# Changing a minibinder against a Spirochaetaceae DUF1878 family protein

The target is a DUF1878 family protein from Spirochaetaceae.

Target sequence: MTDKKRLFIKILKVELEETREDTLLLIEIYKSRYTNREIRQYVQLENEALLEREMHCLDKMVPELEKFPIDEYEDKDSFIQGLSVFLKSFVEENQFPKAVFLLAERKIQKVVKYIY

Starting minibinder: MKEKRKKIVEKFAGIVENSDYEPLDQFIFDVFFLRTFLDAGYLKFAKRIAEDVLDSLEDLAEKMKKEGLEKYEDVYKELKEFAKELLKVLEES

A model of the two together, with the target as the first chain:
Amino acid sequence: MTDKKRLFIKILKVELEETREDTLLLIEIYKSRYTNREIRQYVQLENEALLEREMHCLDKMVPELEKFPIDEYEDKDSFIQGLSVFLKSFVEENQFPKAVFLLAERKIQKVVKYIY
Amino acid sequence: MKEKRKKIVEKFAGIVENSDYEPLDQFIFDVFFLRTFLDAGYLKFAKRIAEDVLDSLEDLAEKMKKEGLEKYEDVYKELKEFAKELLKVLEES
């Protein structure tokens, strides 16, 4: 029980870290295109700003998962629901975009399929 | 091939960006990933994103059924068809 919950959090962190790495690559692509004169600066800055908001949320969300009290949940359904509420509250309290919470919830469901 | 995958992604993006069904906002960043990775030639990354999108659309269908949101069924079917078509094109490359 607790070992599956710890594994769940570990795998979820990996999924969120992969998304973060994808976001960094996109930021680098836009910077390269601007440097190579393939796009105008306003295109690079607008897209980079949105991606940096997402990345900033993910940067804080991964360590925030260490604060989630996995031992307070007895069964799978309560654990998953509690985790979803925890991340939703984190996103709302820090005024991050709701779309990042929806993406994180999508990753939770992906990990449910892997473990359970 | 490049123009075909771009057309598919722009149709997908149009549905995600213009729908009033809030749970589709989960795909906003996938639109950015798909547009950029495909245009830059990162086809392996684009394929992974498209596979994840298709899997997530299956989960969304289950949620819509449980919540009785049949009015969005046509939107879901269109997104699913675009995701399948994109994967098919990427696998042919």

Every structure and effect described here is a computed prediction, and none rests on a binding measurement.

## F37V + D39S

In the binder's second helix, Phe37 lies against target Asp22, Leu25, Leu26 and Ile29, while Asp39 forms a salt bridge with target Arg33. The predicted effect of replacing both is negative. The mutant has no reliable placement on the target, so its contacts cannot be read. Valine probably covers too little of the hydrophobic patch, and serine lacks the charge to pair with arginine.

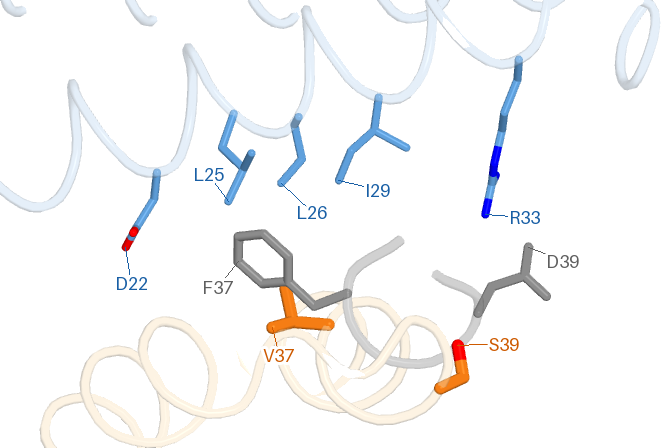
F37V + D39S laid onto the parent's pose near target Asp22, Leu25, Leu26, Ile29 and Arg33, with old side chains gray, new ones orange and target residues blue. Dashes in these pictures mark polar contacts in a single prediction; a bond that most other predictions lack is treated as absent in the text.

## F37Y + R48E + I49V

Phe37 changes along with two residues of the binder's third helix: Arg48, which bridges to target Glu18 and Asp22, and Ile49, which only grazes that aspartate. This mutant ranks far lower than the parent sequence, and its binding mode is uncertain. Charge reversal is a plausible cause, since glutamate at 48 would face acidic partners, though the other changes may contribute.

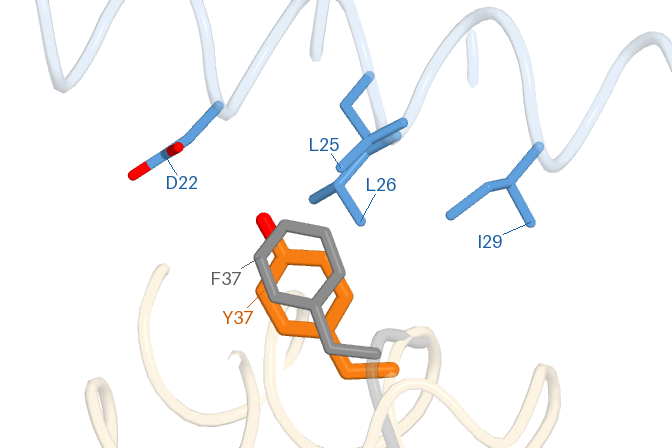
F37Y with target Asp22, Leu25, Leu26 and Ile29.

## A40K + I49L

Binder Ala40, in the second helix, rests against target Ile29, and binder Ile49 sits at the fringe of target Asp22. Together the changes have a strongly negative predicted effect. No dependable complex emerges. A long, charged lysine may fit poorly where a methyl group met a hydrophobic side chain, especially with target Arg33 nearby.

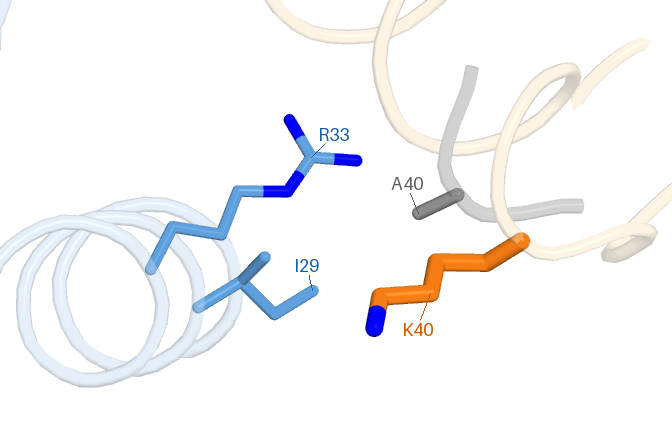
A40K with target Ile29 and Arg33.

## F32V + F45L

Phe32, in the binder's second helix, touches target Leu50, and Phe45, in the third, touches target Leu25. With both rings replaced, the ranking is essentially unchanged. Val32 meets target Leu26 instead, and Leu45 only brushes target Asp22 and Leu25. Neither ring appears indispensable, but the parent sequence is retained.

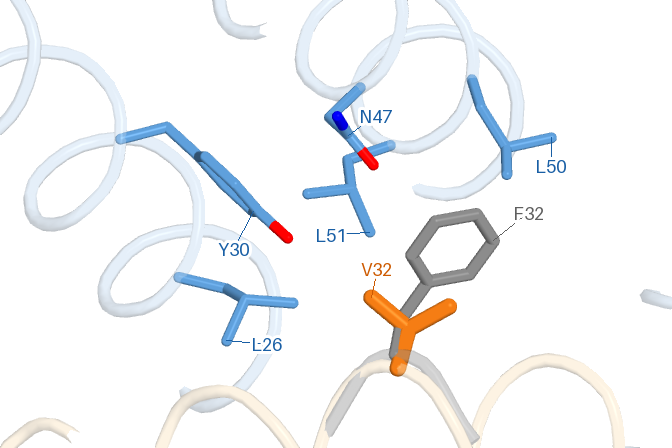
F32V with target Leu26, Tyr30, Asn47, Leu50 and Leu51.

## F32Y + F45N

The same binder phenylalanines, next to target Leu50 and Leu25 respectively, now receive polar replacements. The mutant ranks higher and becomes the parent sequence. Tyr32 keeps target Leu50 and also reaches Asn47, while Asn45 makes only glancing contact with target Asp22 and Leu25. Tyrosine may suit a site with both greasy and polar neighbors, although its share of the gain cannot be separated from that of Asn45.

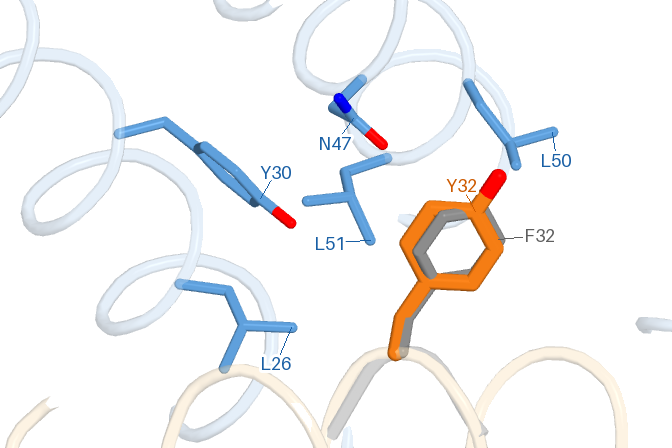
F32Y with target Leu26, Tyr30, Asn47, Leu50 and Leu51.

## Q26A + F33A + R48A

In the binder's second helix, Gln26 contacts target Leu102 and Arg106, with a backbone hydrogen bond to the latter, and Phe33 covers target Thr19, Asp22, Thr23 and Leu26. Binder Arg48 pairs with target Glu18 and Asp22. Trimming all three to alanine has a large negative predicted effect. The mutant cannot be placed with confidence, probably because so much packing and charge pairing disappear at once.

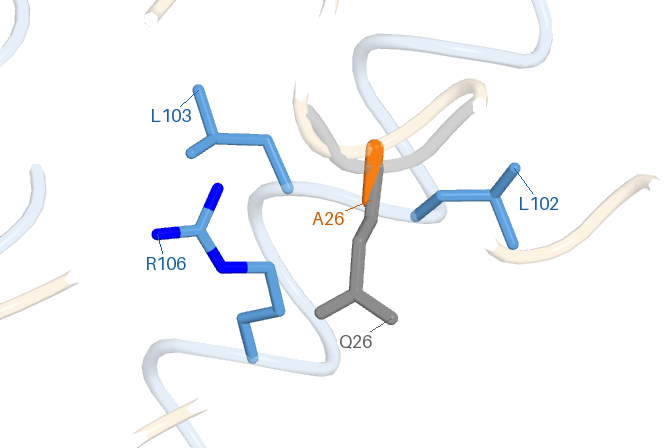
Q26A with target Leu102, Leu103 and Arg106.

## Y32F + R48N

Binder Tyr32, against target Asn47 and Leu50, reverts to phenylalanine, and Arg48, the partner of target Glu18 and Asp22, becomes asparagine. The result ranks lower. Phe32 keeps both neighbors and adds target Tyr30, which binder Thr36 also now leans on, and binder Asn45 gains a hydrogen bond to target Asp22. Asn48, however, makes no lasting contact. The lost salt bridges seem the likeliest cost, though the missing hydroxyl could matter too.

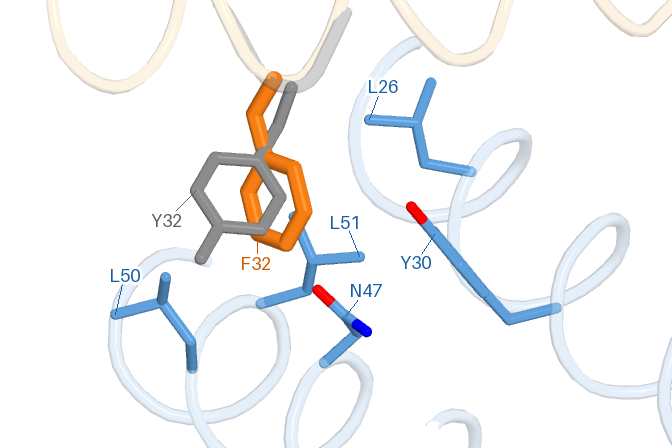
Y32F with target Leu26, Tyr30, Asn47, Leu50 and Leu51.

## F27Y + D39E

Both positions are in the binder's second helix: Phe27 lies against target Arg106, and Asp39 touches and forms a salt bridge with target Arg33. The predicted effect is positive, and both changes enter the parent sequence. Tyr27 and Glu39 keep the same interactions. Elsewhere, binder Ser56 loses its hydrogen bond to target Arg106, and binder Asp52 comes near the like-charged target Glu15. These contacts do not explain the gain.

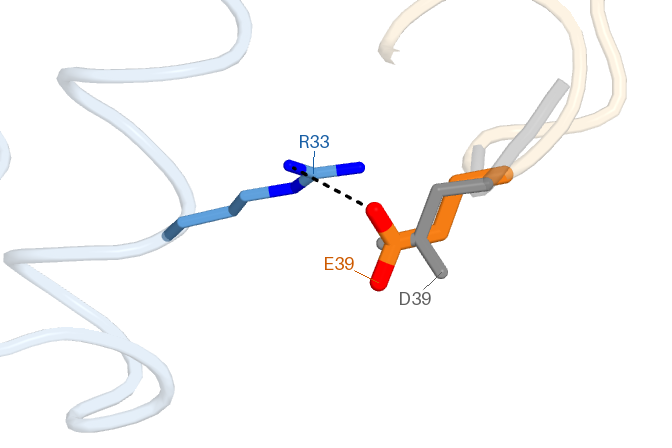
D39E with target Arg33.

## D25Q + N45S + S56W

Binder Asp25, in the second helix, skims target Ala99 and Leu102, and Asn45 skims target Asp22 and Leu25. Ser56, in the binder's third helix, sits against target Arg106. The mutant falls far lower in the ranking, with no trustworthy pose. Tryptophan may be too bulky for the serine's place, but this combination cannot establish that.

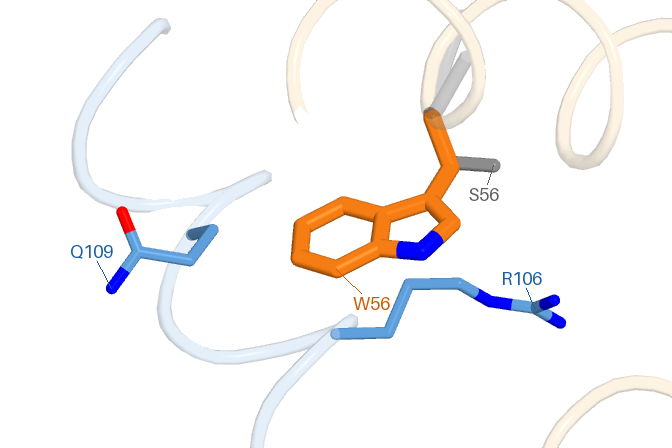
S56W with target Arg106 and Gln109.

## F37W + R48H + S56E

These changes replace binder Phe37 on target Asp22, Leu25, Leu26 and Ile29, Arg48 beside target Glu18 and Asp22, and Ser56 beside target Arg106. Their predicted effect is strongly negative. Glu56 gains a salt bridge to target Arg106, and binder Asp52 moves clear of nearby acids. But Trp37 misses target Ile29, His48 holds no stable contact, and binder Phe33 loses target Thr19. The new charge pair apparently cannot repay those losses.

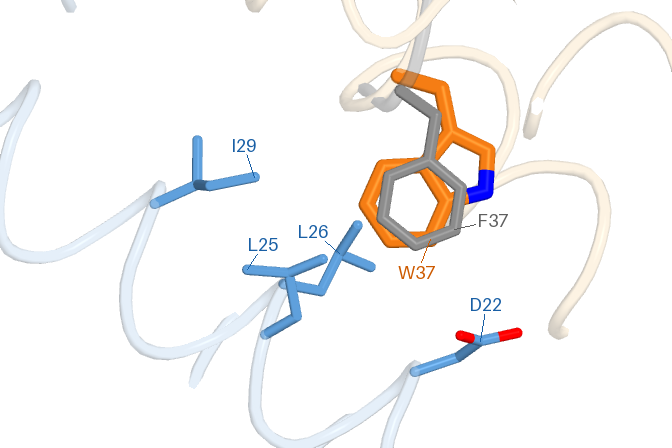
F37W with target Asp22, Leu25, Leu26 and Ile29.

## F29H + T36F + E39G

Along the binder's second helix, Phe29 nestles among target Leu50, Glu54, Ala99 and Val100. Thr36 touches target Leu26 and Ile29 and hydrogen-bonds to Tyr30, and Glu39 pairs with target Arg33. This mutant ranks much lower.

His29 hydrogen-bonds to target Glu54 and reaches Leu103 but loses Leu50. Phe36 touches target Leu26 and Tyr30 without the hydrogen bond, Gly39 gives up the salt bridge, and binder Phe37 loses target Leu26. The ring at 36 may crowd its neighbor, and glycine tends to destabilize helices.

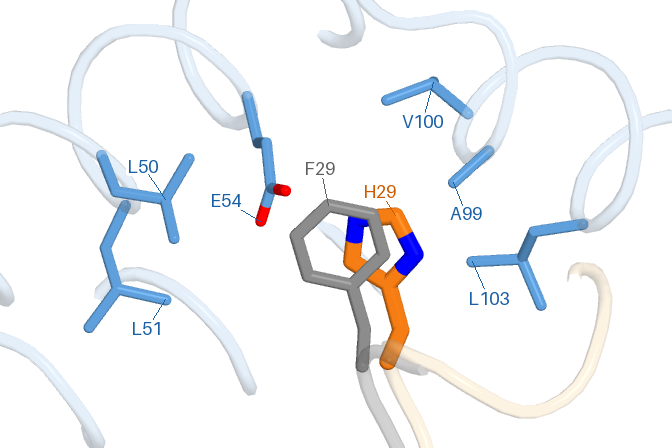
F29H with target Leu50, Leu51, Glu54, Ala99, Val100 and Leu103.

## Y32R + Y42F + R48M

Binder Tyr32 contacts target Asn47, Leu50 and Leu51, and Tyr42, in a binder loop, covers target Leu25 and Ile29. Arg48 supplies the bridges to target Glu18 and Asp22. The predicted effect is negative.

Phe42 preserves the loop's contacts. Arg32 shifts to target Leu26 and bridges to Glu54, while binder Phe29 loses target Leu50 and Met48 finds no consistent partner. Methionine offers length without charge, which probably does not suit this acidic patch.

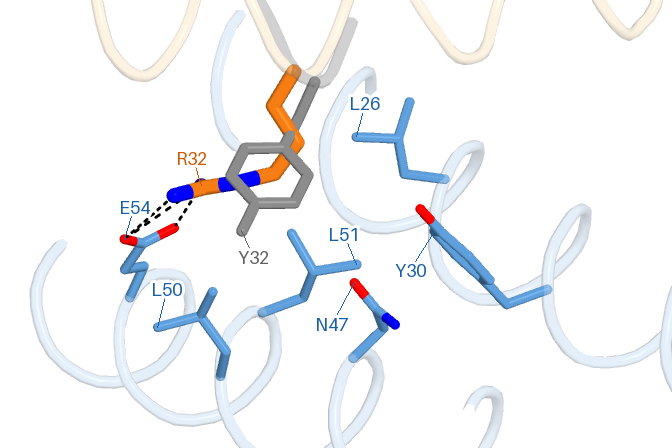
Y32R with target Leu26, Tyr30, Asn47, Leu50, Leu51 and Glu54.

## F33Y + F37V

Binder Phe33 spans target Thr19, Asp22, Thr23 and Leu26, and Phe37, a helical turn away, spans target Asp22, Leu25, Leu26 and Ile29. Changing both leaves the mutant ranked lower. Tyr33 hydrogen-bonds to target Thr23 and Glu54 but leaves Thr19 and Asp22, and Val37 hardly reaches target Leu25 and Leu26. Binder Asp52 gains a salt bridge to target Arg106. The lost packing likely outweighs these polar gains.

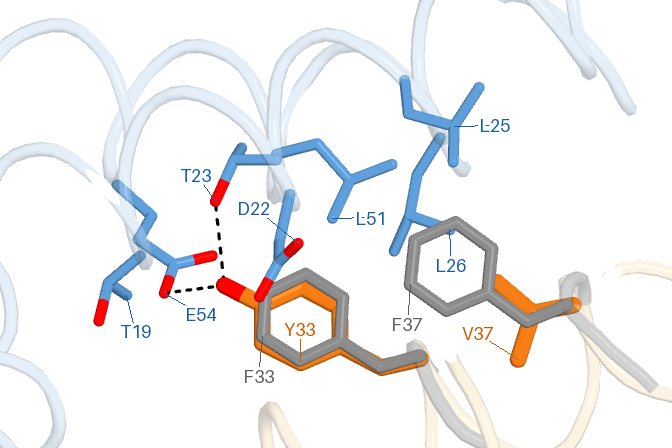
F33Y + F37V with target Thr19, Asp22, Thr23, Leu25, Leu26 and Glu54.

## Q26E + T36M + F37S

Binder Gln26 lies on target Leu102 and Arg106, Thr36 hydrogen-bonds to target Tyr30 beside Leu26 and Ile29, and Phe37 covers the adjoining patch around target Leu25. The predicted effect is sharply negative, and the mutant's position on the target is unresolved. Losing both the threonine hydroxyl and the phenyl ring could undo this part of the interface, whatever glutamate contributes.

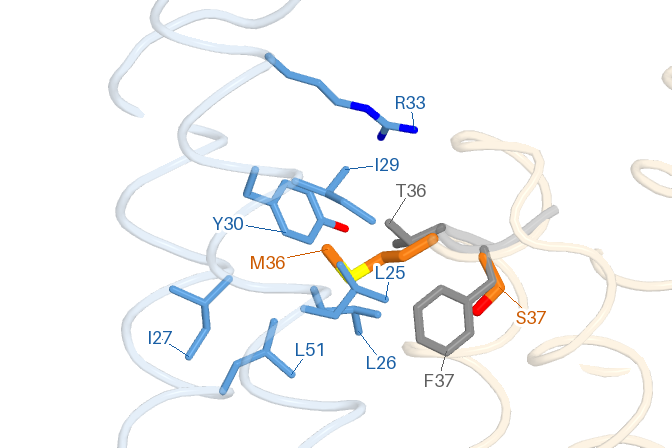
T36M + F37S laid onto the parent's pose near target Leu25, Leu26, Ile29, Tyr30 and Arg33.

## F29L + F37W + E39I

Binder Phe29 sits among target Leu50, Glu54, Ala99 and Val100, Phe37 on target Asp22, Leu25, Leu26 and Ile29, and Glu39 against target Arg33. The mutant ranks lower than the parent sequence. Leu29 touches only target Glu54 and Leu103, Trp37 only target Asp22 and Leu25, and Ile39 nothing consistently. Binder Thr36 also loses its hydrogen bond to target Tyr30. Shape seems to matter here beyond hydrophobicity, as even the larger tryptophan reaches less of the patch.

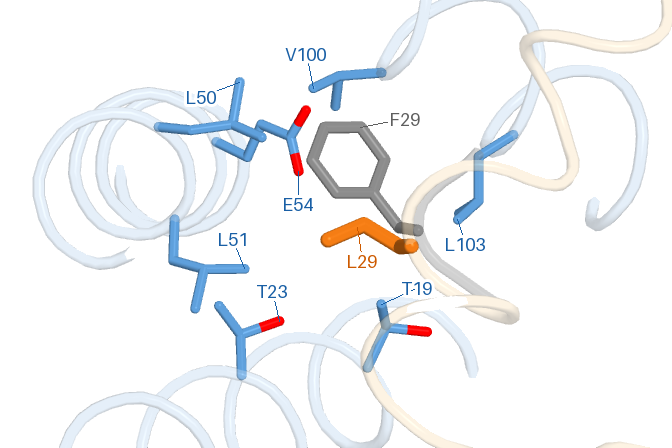
F29L with target Thr19, Thr23, Leu50, Glu54, Val100 and Leu103.

## F29Y + L54N + L69A

Binder Phe29 contacts target Leu50, Glu54, Ala99 and Val100. Binder Leu54, in the third helix, and Leu69, in a loop, have no regular contact with the target. The predicted effect is positive, and all three changes are carried forward. Tyr29 keeps the same neighbors, and Asn54 and Ala69 stay off the interface. The contacts leave the gain unexplained; it could come from the hydroxyl or from effects within the binder.

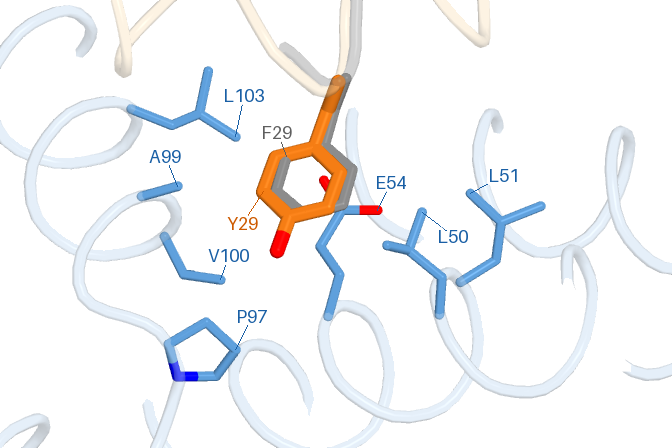
F29Y with target Leu50, Glu54, Pro97, Ala99, Val100 and Leu103.

## The final design

The best design overall carries F27Y + F29Y + F32Y + D39E + F45N + L54N + L69A. It ranks far higher than the start, and its interface is predicted with confidence.

Final sequence: MKEKRKKIVEKFAGIVENSDYEPLDQYIYDVYFLRTFLEAGYLKNAKRIAEDVNDSLEDLAEKMKKEGAEKYEDVYKELKEFAKELLKVLEES

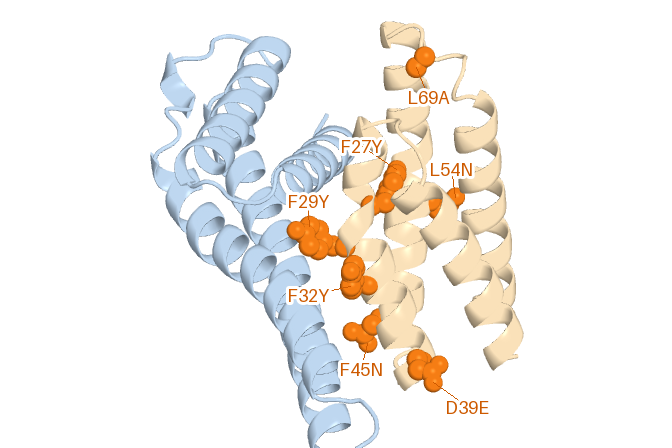
The final complex, with the target pale blue, the binder pale orange and side chains that differ from the start as orange spheres.

## What this target wants from a binder

Because the changes came in groups, preferences at single positions are inferences. The predictions favor an aromatic face on the binder's second helix. Phe33 and Phe37 cover the target helix from Thr19 to Ile29, and every mutant that replaces either ranks lower. Binder position 29 favors a six-membered ring, tyrosine or phenylalanine, against target Leu50, Glu54, Ala99 and Val100. Tyrosine also suits binder positions 27 and 32, though 32 is more tolerant and 45 needs no ring. Beside target Ile29, the favored arrangement is a small Ala40, a Thr36 that hydrogen-bonds to target Tyr30, and an aromatic residue at 42.

Around this core, the predictions favor complementary charges: binder Arg48 facing target Glu18 and Asp22, and an acid at 39 near target Arg33, although the final model shows contact there without a salt bridge. Binder Glu22, Asp30, Asp52 and Asp59, never varied, pair with target Lys98, Arg106, Lys107 and Lys110, and Lys113 respectively. Binder Gln26 and Ser56 flank target Arg106.

The predictions disfavor resizing Phe37, removing the positive charge at 48, and adding bulk at binder positions 36, 40 or 56. They also disfavor trading established packing for a new hydrogen bond or salt bridge.